User: The target is a C-type lectin domain-containing protein from Esox lucius, the northern pike.
Target sequence: MNEHSFYWDLFSGKHKCPKRWFEFQSQCFLIDKTARTWREAEHHCVSLGRNLESEHDSNCYSGHLASVHNPEEFQFLQALTQTVSLPLWIGGSAQDGRWSWSDSSKFNYKNWAKGKPENFDPARRPCIQMNYGEKHRWNDATCGMKFLSLCSLRTE
Starting binder, the first parent: MNRELYTKVLVTQVAQQAEEEGGVDPKELLKEVLSSEEFIKEFAERYAEDEEVEEVAELFREMGEELKKQ

Here is the predicted structure of the unmutated complex.
């Protein structure tokens, strides 16, 4: 039996993510290495999805800052983001005392670092970072600070 | 080069593929794909920076050899 061709076509012929983007559970992830405010980072992730569509790729993408919904996803993203030494923006933000994801997915999972969210006040620290502290969990931060960011793409 | 990242990416992709196929043991699938030099090169080229591709491919060859001992 041809060992690699039995599974190779299933694997190699179904590339759902662009080159260098990391696939997990039907999403694609990439660290943007340019420091940006939270809002600039969200706009950049959106533009990445739009630009990949315009390159005549048969795949269509919707881009946002990443959301996190379960421990398995967190562990995968933790492995990816610990490759940099500083916290990164993800898509969580607060409005009217409620957290939400920029990709409109349900805010149904939390992984705050110890003592976080700190002084929860939407006017002061209404944006979420990951890769914070020794356990690389979440921190609330001022949205105007510039950090690297984690982009997510979904196929449409 | 971050060996933990590339190991995690590979194992996760193989586990996801085994689940999609149903009835496929992820460890056996991993052994099978890592016995293919073409798979190793394609996977490394897809995820690694150009400068790291060969180093990542070597990591996968090492993993495949370790799996054969089990």
């Amino acid at each position: 039996m041809n060992e690699h061709s039995f599974y190779w076509d299933l694997f190699s012929g179904k590339h759902k993510c662009p080159k260098r983007w990391f696939e997990f559970q039907s999403q694609c992830f990439l660290i943007d290495k340019t420091a940006r405010t939270w809002r600039e980072a969200e706009h950049h992730c959106v533009s990445l999805g739009r630009n990949l569509e315009s390159e005549h790729d048969s795949n269509c993408y919707s881009g946002h800052l990443a959301s996190v919904h379960n421990p398995e996803e967190f562990q995968f993203l933790q492995a990816l983001t610990q490759t940099v030494s500083l916290p990164l923006w993800i898509g969580g933000s607060a409005q009217d005392g409620r957290w939400s994801w920029s990709d409109s997915s349900k805010f149904n999972y939390k992984n705050w670092a110890k003592g976080k969210p700190e002084n929860f006040d939407p006017a002061r620290r209404p944006c979420i970072q990951m890769n914070y502290g020794e356990k690389h969990r979440w921190n609330d931060a001022t949205c105007g600070m510039k950090f690297l960011s984690l982009c997510s793409l979904r196929t449409e | 080069m971050n060996r933990e990242l590339y190991t995690k990416v590979l194992v996760t992709q193989v586990a996801q593929q085994a689940e999609e196929e149903g009835g496929v043991d992820p460890k056996e699938l991993l052994k099978e794909v890592l016995s293919s030099e073409e798979f190793i090169k394609e996977f490394a080229e897809r995820y690694a920076e150009d400068e790291e591709v060969e180093e990542v491919a070597e990591l996968f060859r090492e993993m495949g050899e370790e799996l054969k001992k089990q």
Every structure and effect discussed here is computed by a structure prediction model, not measured, and real binding may differ. Trial 1 makes the edit N2->F/Y6->F in the binder. What happens?

Expert: The edit is predicted to boost binding, so both changes carry forward. Position 2 lies in the loop before helix 1, where N2 rested against the target's T83; F2 has no steady partner in the model. On helix 1, F6 keeps Y6's place against the target's F22, as one aromatic ring for another plausibly can. Elsewhere, binder residues Q16 and L29 lose contacts, so the contacts don't explain the gain.

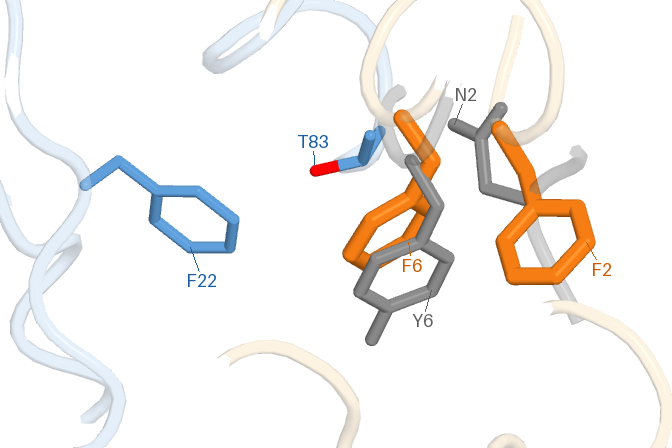
Trial 1, N2->F/Y6->F: old side chains in gray, new ones in orange, and the target's F22 and T83 in blue. Only one of the repeated predictions is pictured each time, with dashes for its possible hydrogen bonds; the text follows the consensus of the predictions, so the two can differ.

User: Trial 2 is V9->L/L29->V/R46->K, one edit on each of the first three helices. How does it compare with the parent?

Expert: It is less likely to bind, by the model, and the parent stays. On helix 1, L9 covers the target's F22 and F76 just as V9 did. On helix 2, V29 gains a contact with the target's F6. On helix 3, R46's side chain hydrogen-bonded to the backbone of the target's C17; K46 loses that bond and keeps only the backbone pairing with R20. The lost bond may be the reason, but three edits came together.

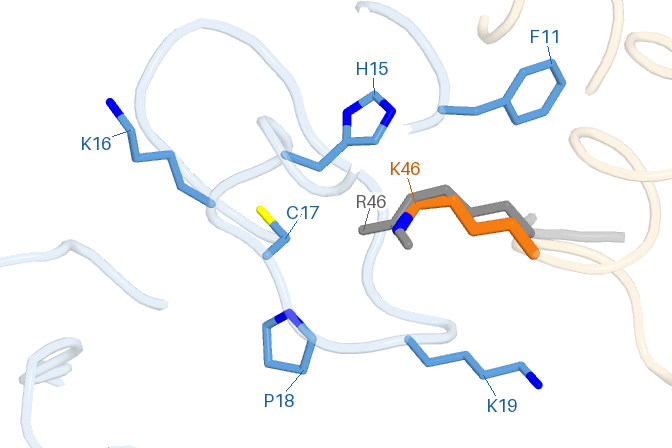
Trial 2, R46->K: the side chain at position 46 near the target's H15, C17 and P18.

User: Trial 3 stays on helix 3, with F39->A/E42->N/R46->G. Does the parent hold?

Expert: It does: the variant is disfavored by the calculation. In the parent, F39 lies against the target's L10 and F11, E42 against W8, and R46 bonds to C17. The model doesn't place the variant reliably enough to read its new contacts. Alanine and glycine offer far less surface than phenylalanine and arginine, which may be why, though the edits can't be separated.

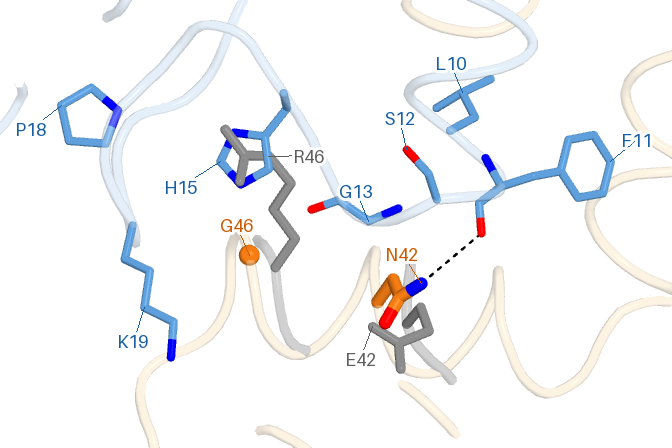
Trial 3, E42->N/R46->G: positions 42 and 46 near the target's F11, S12, H15 and P18.

User: Trial 4 puts glutamine at two neighboring positions near the end of helix 3: R46->Q/Y47->Q. What is the effect?

Expert: Computed binding goes up, and this becomes the new parent. Q46's side chain hydrogen-bonds to the backbone of the target's C17 and P18, where R46 reached only C17, and it also rests on H15. The backbone pairing with R20 survives. Q47 gives up Y47's contact with W21 but still touches F22. The extra bonding at position 46 plausibly helps, though the two edits were not tested apart.

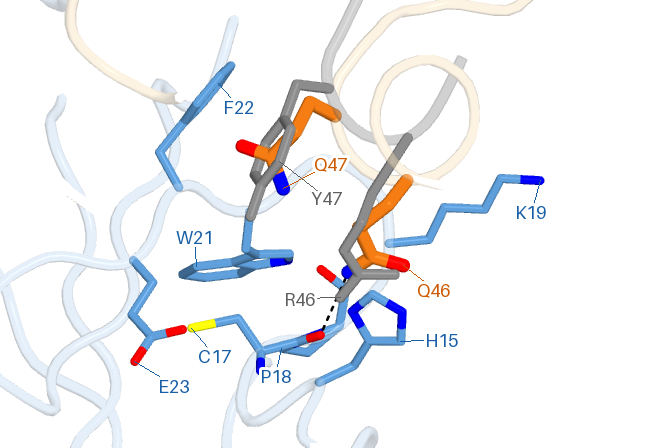
Trial 4, R46->Q/Y47->Q: the two side chains near the target's H15, C17, P18, W21 and F22.

User: Trial 5 tries two conservative swaps, L5->I/E49->D. Do they matter?

Expert: They are predicted to diminish binding, so L5 and E49 stay. On helix 1, I5 still sits on the target's F22 and L80 but loses T83, a small loss of greasy contact that might contribute. In the loop after helix 3, D49 keeps both the packing and the salt bridge E49 made with the target's R20. Little in these contacts accounts for the drop.

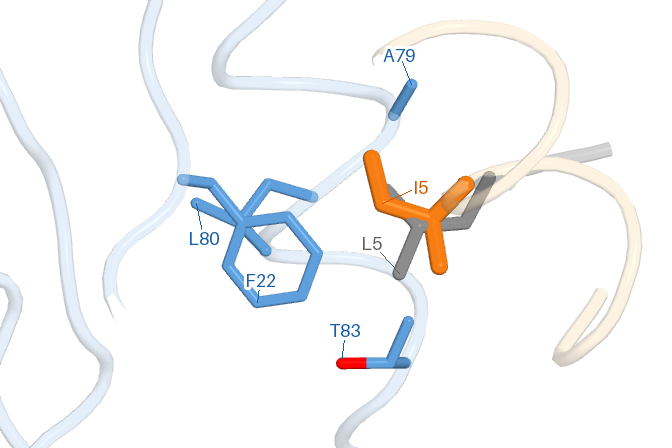
Trial 5, L5->I: position 5 near the target's F22, L80 and T83.

User: Trial 6 is K8->N/E38->R/Q46->N. Where does that leave the complex?

Expert: It is predicted to destabilize the complex strongly, and the parent is kept. On helix 1, K8 spans the target's F76 and A79, while N8 reaches only F76. On helix 3, E38 lies on W8, but R38 finds no steady partner. N46 loses the side-chain bonds to C17 and P18 and the contact with H15. Asparagine is shorter than glutamine, a likely reason for that local loss, but the large drop belongs to the trio.

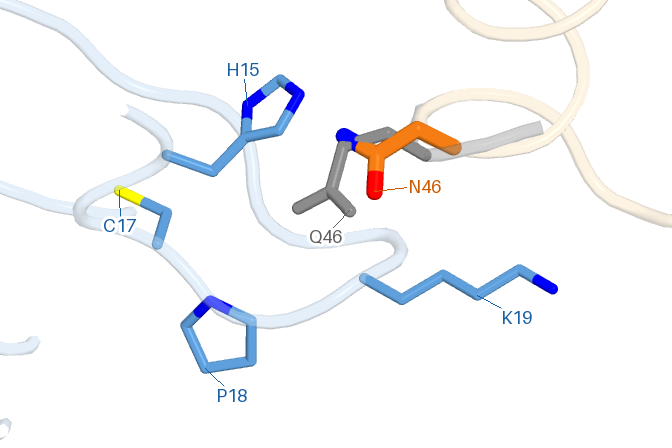
Trial 6, Q46->N: position 46 near the target's H15, C17, P18 and K19.

User: Trial 7 adds two aromatic rings to helix 1: Q16->F/E21->Y. Is more ring better here?

Expert: Not in this pair, which is less likely to bind, by the model; the parent stands. Q16's side chain hydrogen-bonds to the backbone of the target's Q25. F16 can only pack against Q25, since its side chain cannot hydrogen-bond in that way. Y21 keeps E21's contact with L10 and adds the target's F6. The lost bond may outweigh the new packing.

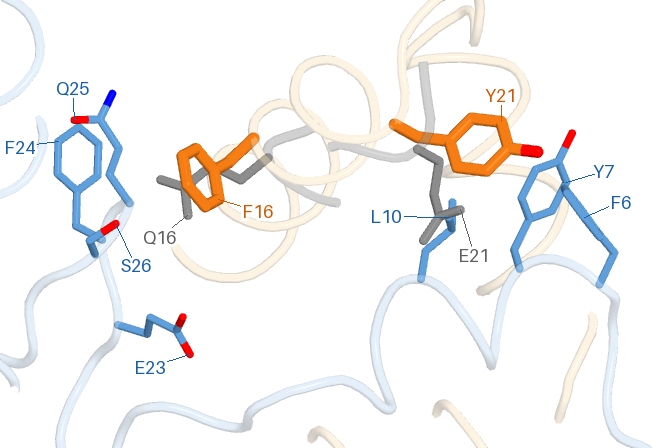
Trial 7, Q16->F/E21->Y: the two positions near the target's F6, L10 and Q25.

User: Trial 8 is F6->S/F39->L/Q46->E, touching helices 1 and 3. And the result?

Expert: Computed binding goes down sharply, so nothing is carried forward. In the parent, F6 sits on the target's F22, F39 on W8 and F11, and Q46 bonds to the backbone of C17 and P18. The variant's own contacts can't be read with confidence. One plausible factor is that serine is small and polar, a poor stand-in for a ring beside F22, but the trial doesn't isolate it.

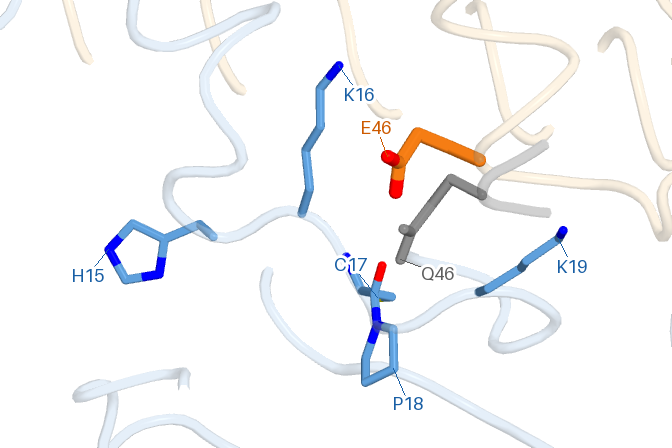
Trial 8, Q46->E: position 46 near the target's H15, C17, P18 and K19.

User: Trial 9 pairs F39->A with Q46->D, both on helix 3. What does the model say?

Expert: The variant is disfavored by the calculation, and the parent remains. A39 still touches the target's W8 but no longer reaches F11, as expected of so small a side chain. D46 hydrogen-bonds to H15 and keeps the backbone pairing with R20, yet loses the side-chain bonds to C17 and P18. A new salt bridge between the binder's E21 and the target's K14 doesn't rescue the design.

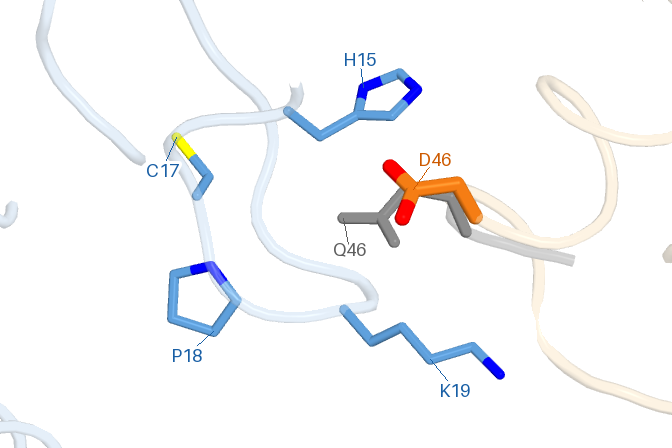
Trial 9, Q46->D: position 46 near the target's H15, C17, P18 and K19.

User: Trial 10 trims two side chains, E32->A/Q46->G. Can the binder spare them?

Expert: Apparently not both: the edit is predicted to diminish binding, and the parent is unchanged. On helix 2, E32 lies against the target's H4, S5 and Y7; A32 keeps only Y7. Glycine has no side chain, so G46 loses H15, C17 and P18 and retains just the backbone pairing with R20. Some contacts appear elsewhere, including a bond from Q17 to L10's backbone, but the prediction still falls.

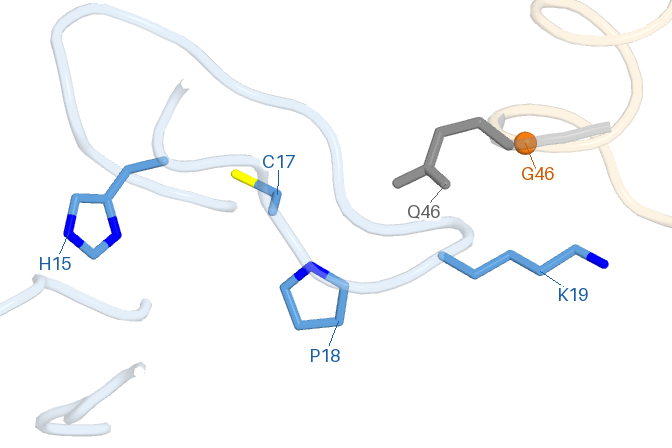
Trial 10, Q46->G: position 46 near the target's H15, C17, P18 and K19.

User: Trial 11 enlarges two neighbors on helix 1 with V14->F/Q17->Y. Does the extra bulk pay?

Expert: No, the edit is predicted to destabilize the complex, and the parent stays. Locally it looks attractive: F14 packs on the target's F11, which V14 hardly reached, and Y17 adds K14 and a hydrogen bond to E23. But L5 loses F22 and L80, and K8 loses F76. The larger side chains may shift helix 1 on the target, trading established contacts for new ones.

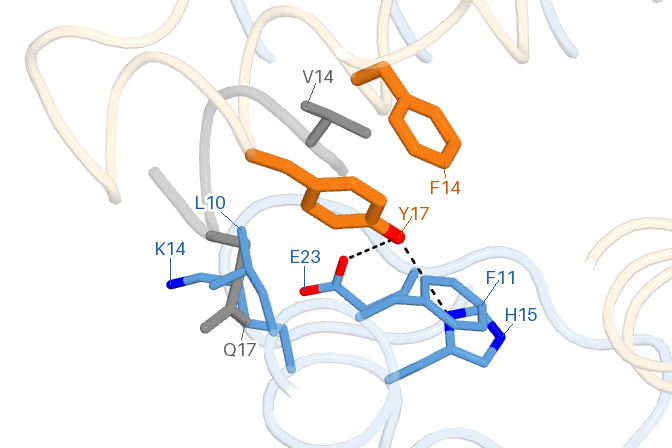
Trial 11, V14->F/Q17->Y: the two positions near the target's F11, K14 and E23.

User: Trial 12 adds two negative charges, Q17->E/Q46->E. Do they help?

Expert: Computed binding is essentially level, so the parent keeps its glutamines. On helix 1, E17 still packs on the target's F11 and gains a salt bridge with K14, opposite charges attracting. On helix 3, E46 leaves H15, C17 and P18 for K19, keeping the backbone pairing with R20. The gain at one position may offset the loss at the other, but the pair can't show that.

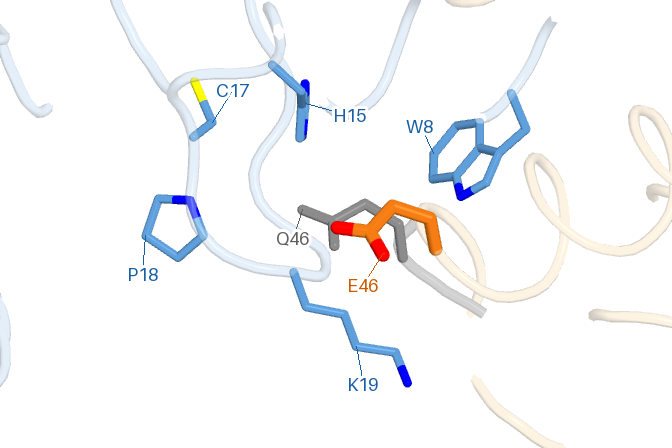
Trial 12, Q46->E: position 46 near the target's H15, C17, P18 and K19.

User: Trial 13 is Q13->N/E20->Y/E42->D, two edits on helix 1 and one on helix 3. Does it beat the parent?

Expert: Yes, it is more likely to bind, by the model, and all three edits carry forward. N13's side chain hydrogen-bonds to the backbone of the target's E23, where Q13 had only a marginal contact; that bond may help. Y20 gives up E20's salt bridge with K16 and finds no steady replacement, nor does D42. Several contacts elsewhere also disappear, so the contacts explain the gain only in part.

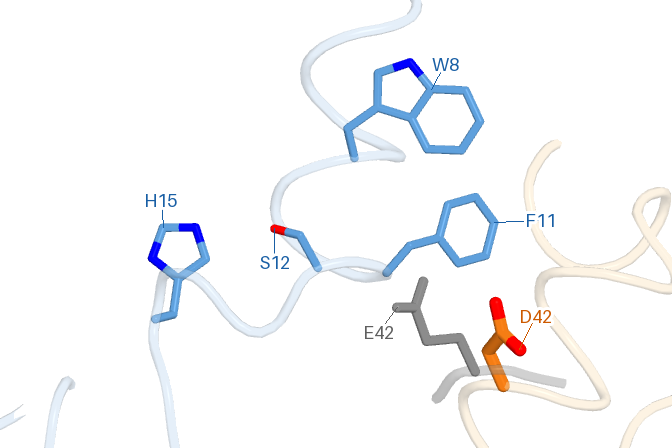
Trial 13, E42->D: position 42 near the target's W8, S12 and H15.

User: Trial 14 is F6->Y/D50->A. It restores the starting tyrosine on helix 1 and removes an acid from helix 4. What follows?

Expert: The edit is favored by the calculation and becomes the parent. Y6 packs on the target's F22 just as F6 did. A50 loses D50's salt bridge with R20, though nearby E49 still supplies a negative charge there. Meanwhile F2 settles on T83, L5 regains F22, and D42 hydrogen-bonds to H15. Those gains may outweigh the lost salt bridge, but neither edit can be credited alone.

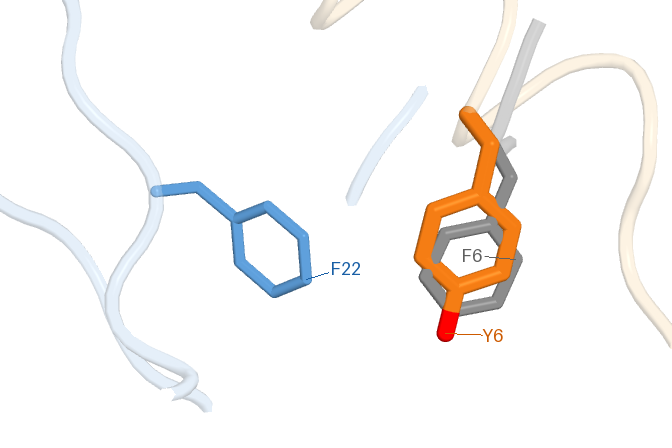
Trial 14, F6->Y: position 6 near the target's F22.

User: Trial 15 is F39->A/A48->P, on helix 3 and in the loop after it. How does it fare?

Expert: Badly: computed binding drops by a large margin, and the parent holds. F39 lies on the target's W8, while A48 sits close to R20 with only slight contact. The model gives no dependable placement for the variant, so its contacts can't explain the fall. Losing the large ring at 39 is one plausible cause; the proline's share is unknown.

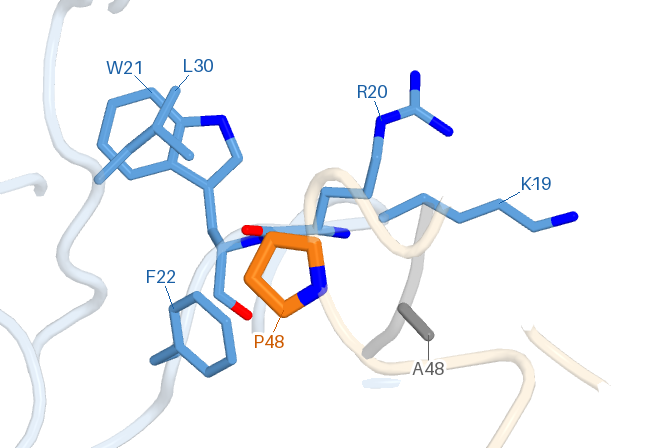
Trial 15, A48->P, laid onto the parent's pose: position 48 near the target's R20 and W21.

User: Trial 16 is V9->K/L29->M, on helices 1 and 2. What is the verdict?

Expert: The edit is much less likely to bind, by the model, and is not kept. V9 packs on the target's F22 and F76, and L29 on Y7. The variant has no reliable pose to compare. A charged lysine suits a greasy spot between two phenylalanines poorly, which may be the main trouble, since methionine is still hydrophobic. The pairing leaves that unproven.

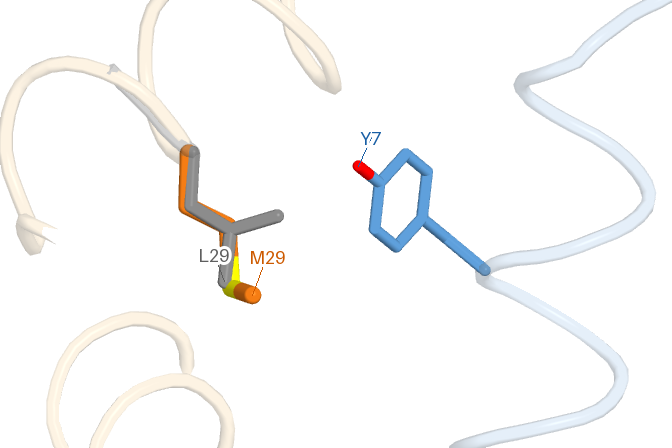
Trial 16, L29->M, laid onto the parent's pose: position 29 near the target's Y7.

User: Which design is the overall best, then?

Expert: It is the parent from trial 14, predicted to bind far better than the start. It differs by N2->F, Q13->N, E20->Y, E42->D, R46->Q, Y47->Q and D50->A; position 6 is back to tyrosine.
Final binder: MFRELYTKVLVTNVAQQAEYEGGVDPKELLKEVLSSEEFIKDFAEQQAEAEEVEEVAELFREMGEELKKQ

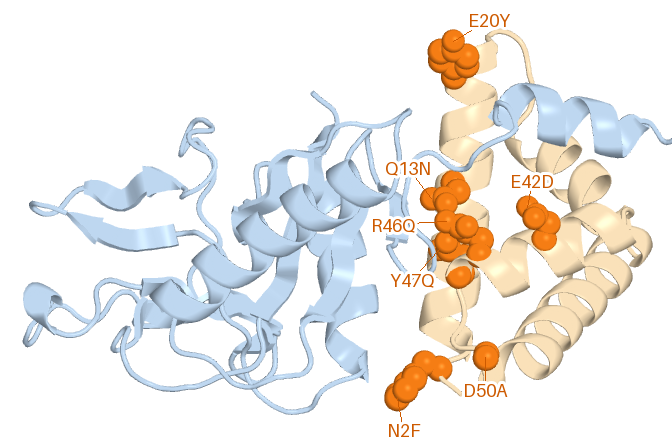
The whole final complex, target in pale blue and binder in pale orange, with the side chains that differ from the start as orange spheres.

User: What does this target want from a binder?

Expert: The predictions favor a greasy helix 1 with polar side chains beside it. L5, Y6 and V9 cover the target's F22, with L80 and F76 alongside. Position 6 accepts either aromatic ring; serine appeared only in a heavily losing trio. Keep position 9 hydrophobic, since lysine there came with a large loss. N13 and Q16 should keep side chains that hydrogen-bond to the backbone of E23 and Q25.

On helix 2, L29 meets Y7 and E32 meets H4 and Y7. Replacements at both lost, though always in company.

On helix 3, the predictions favor a large aromatic at 39 against W8: every trial that replaced F39 lost, never with that edit alone. Position 46 favors glutamine, uncharged and long enough to bond to the backbone of C17 and P18. Lysine, asparagine, aspartate and glycine all appeared in losing trials; glutamate appeared in one heavy loss and one near tie. Beside it, Q47 serves well against F22.

Near R20, keep the acid E49; D50 looks dispensable, as its removal was part of a gain. Avoid trimming F39 or Q46, putting charge at position 9, and assuming that added bulk helps: the larger side chains at 14, 16, 17 and 21 made new contacts, yet their trials still lost.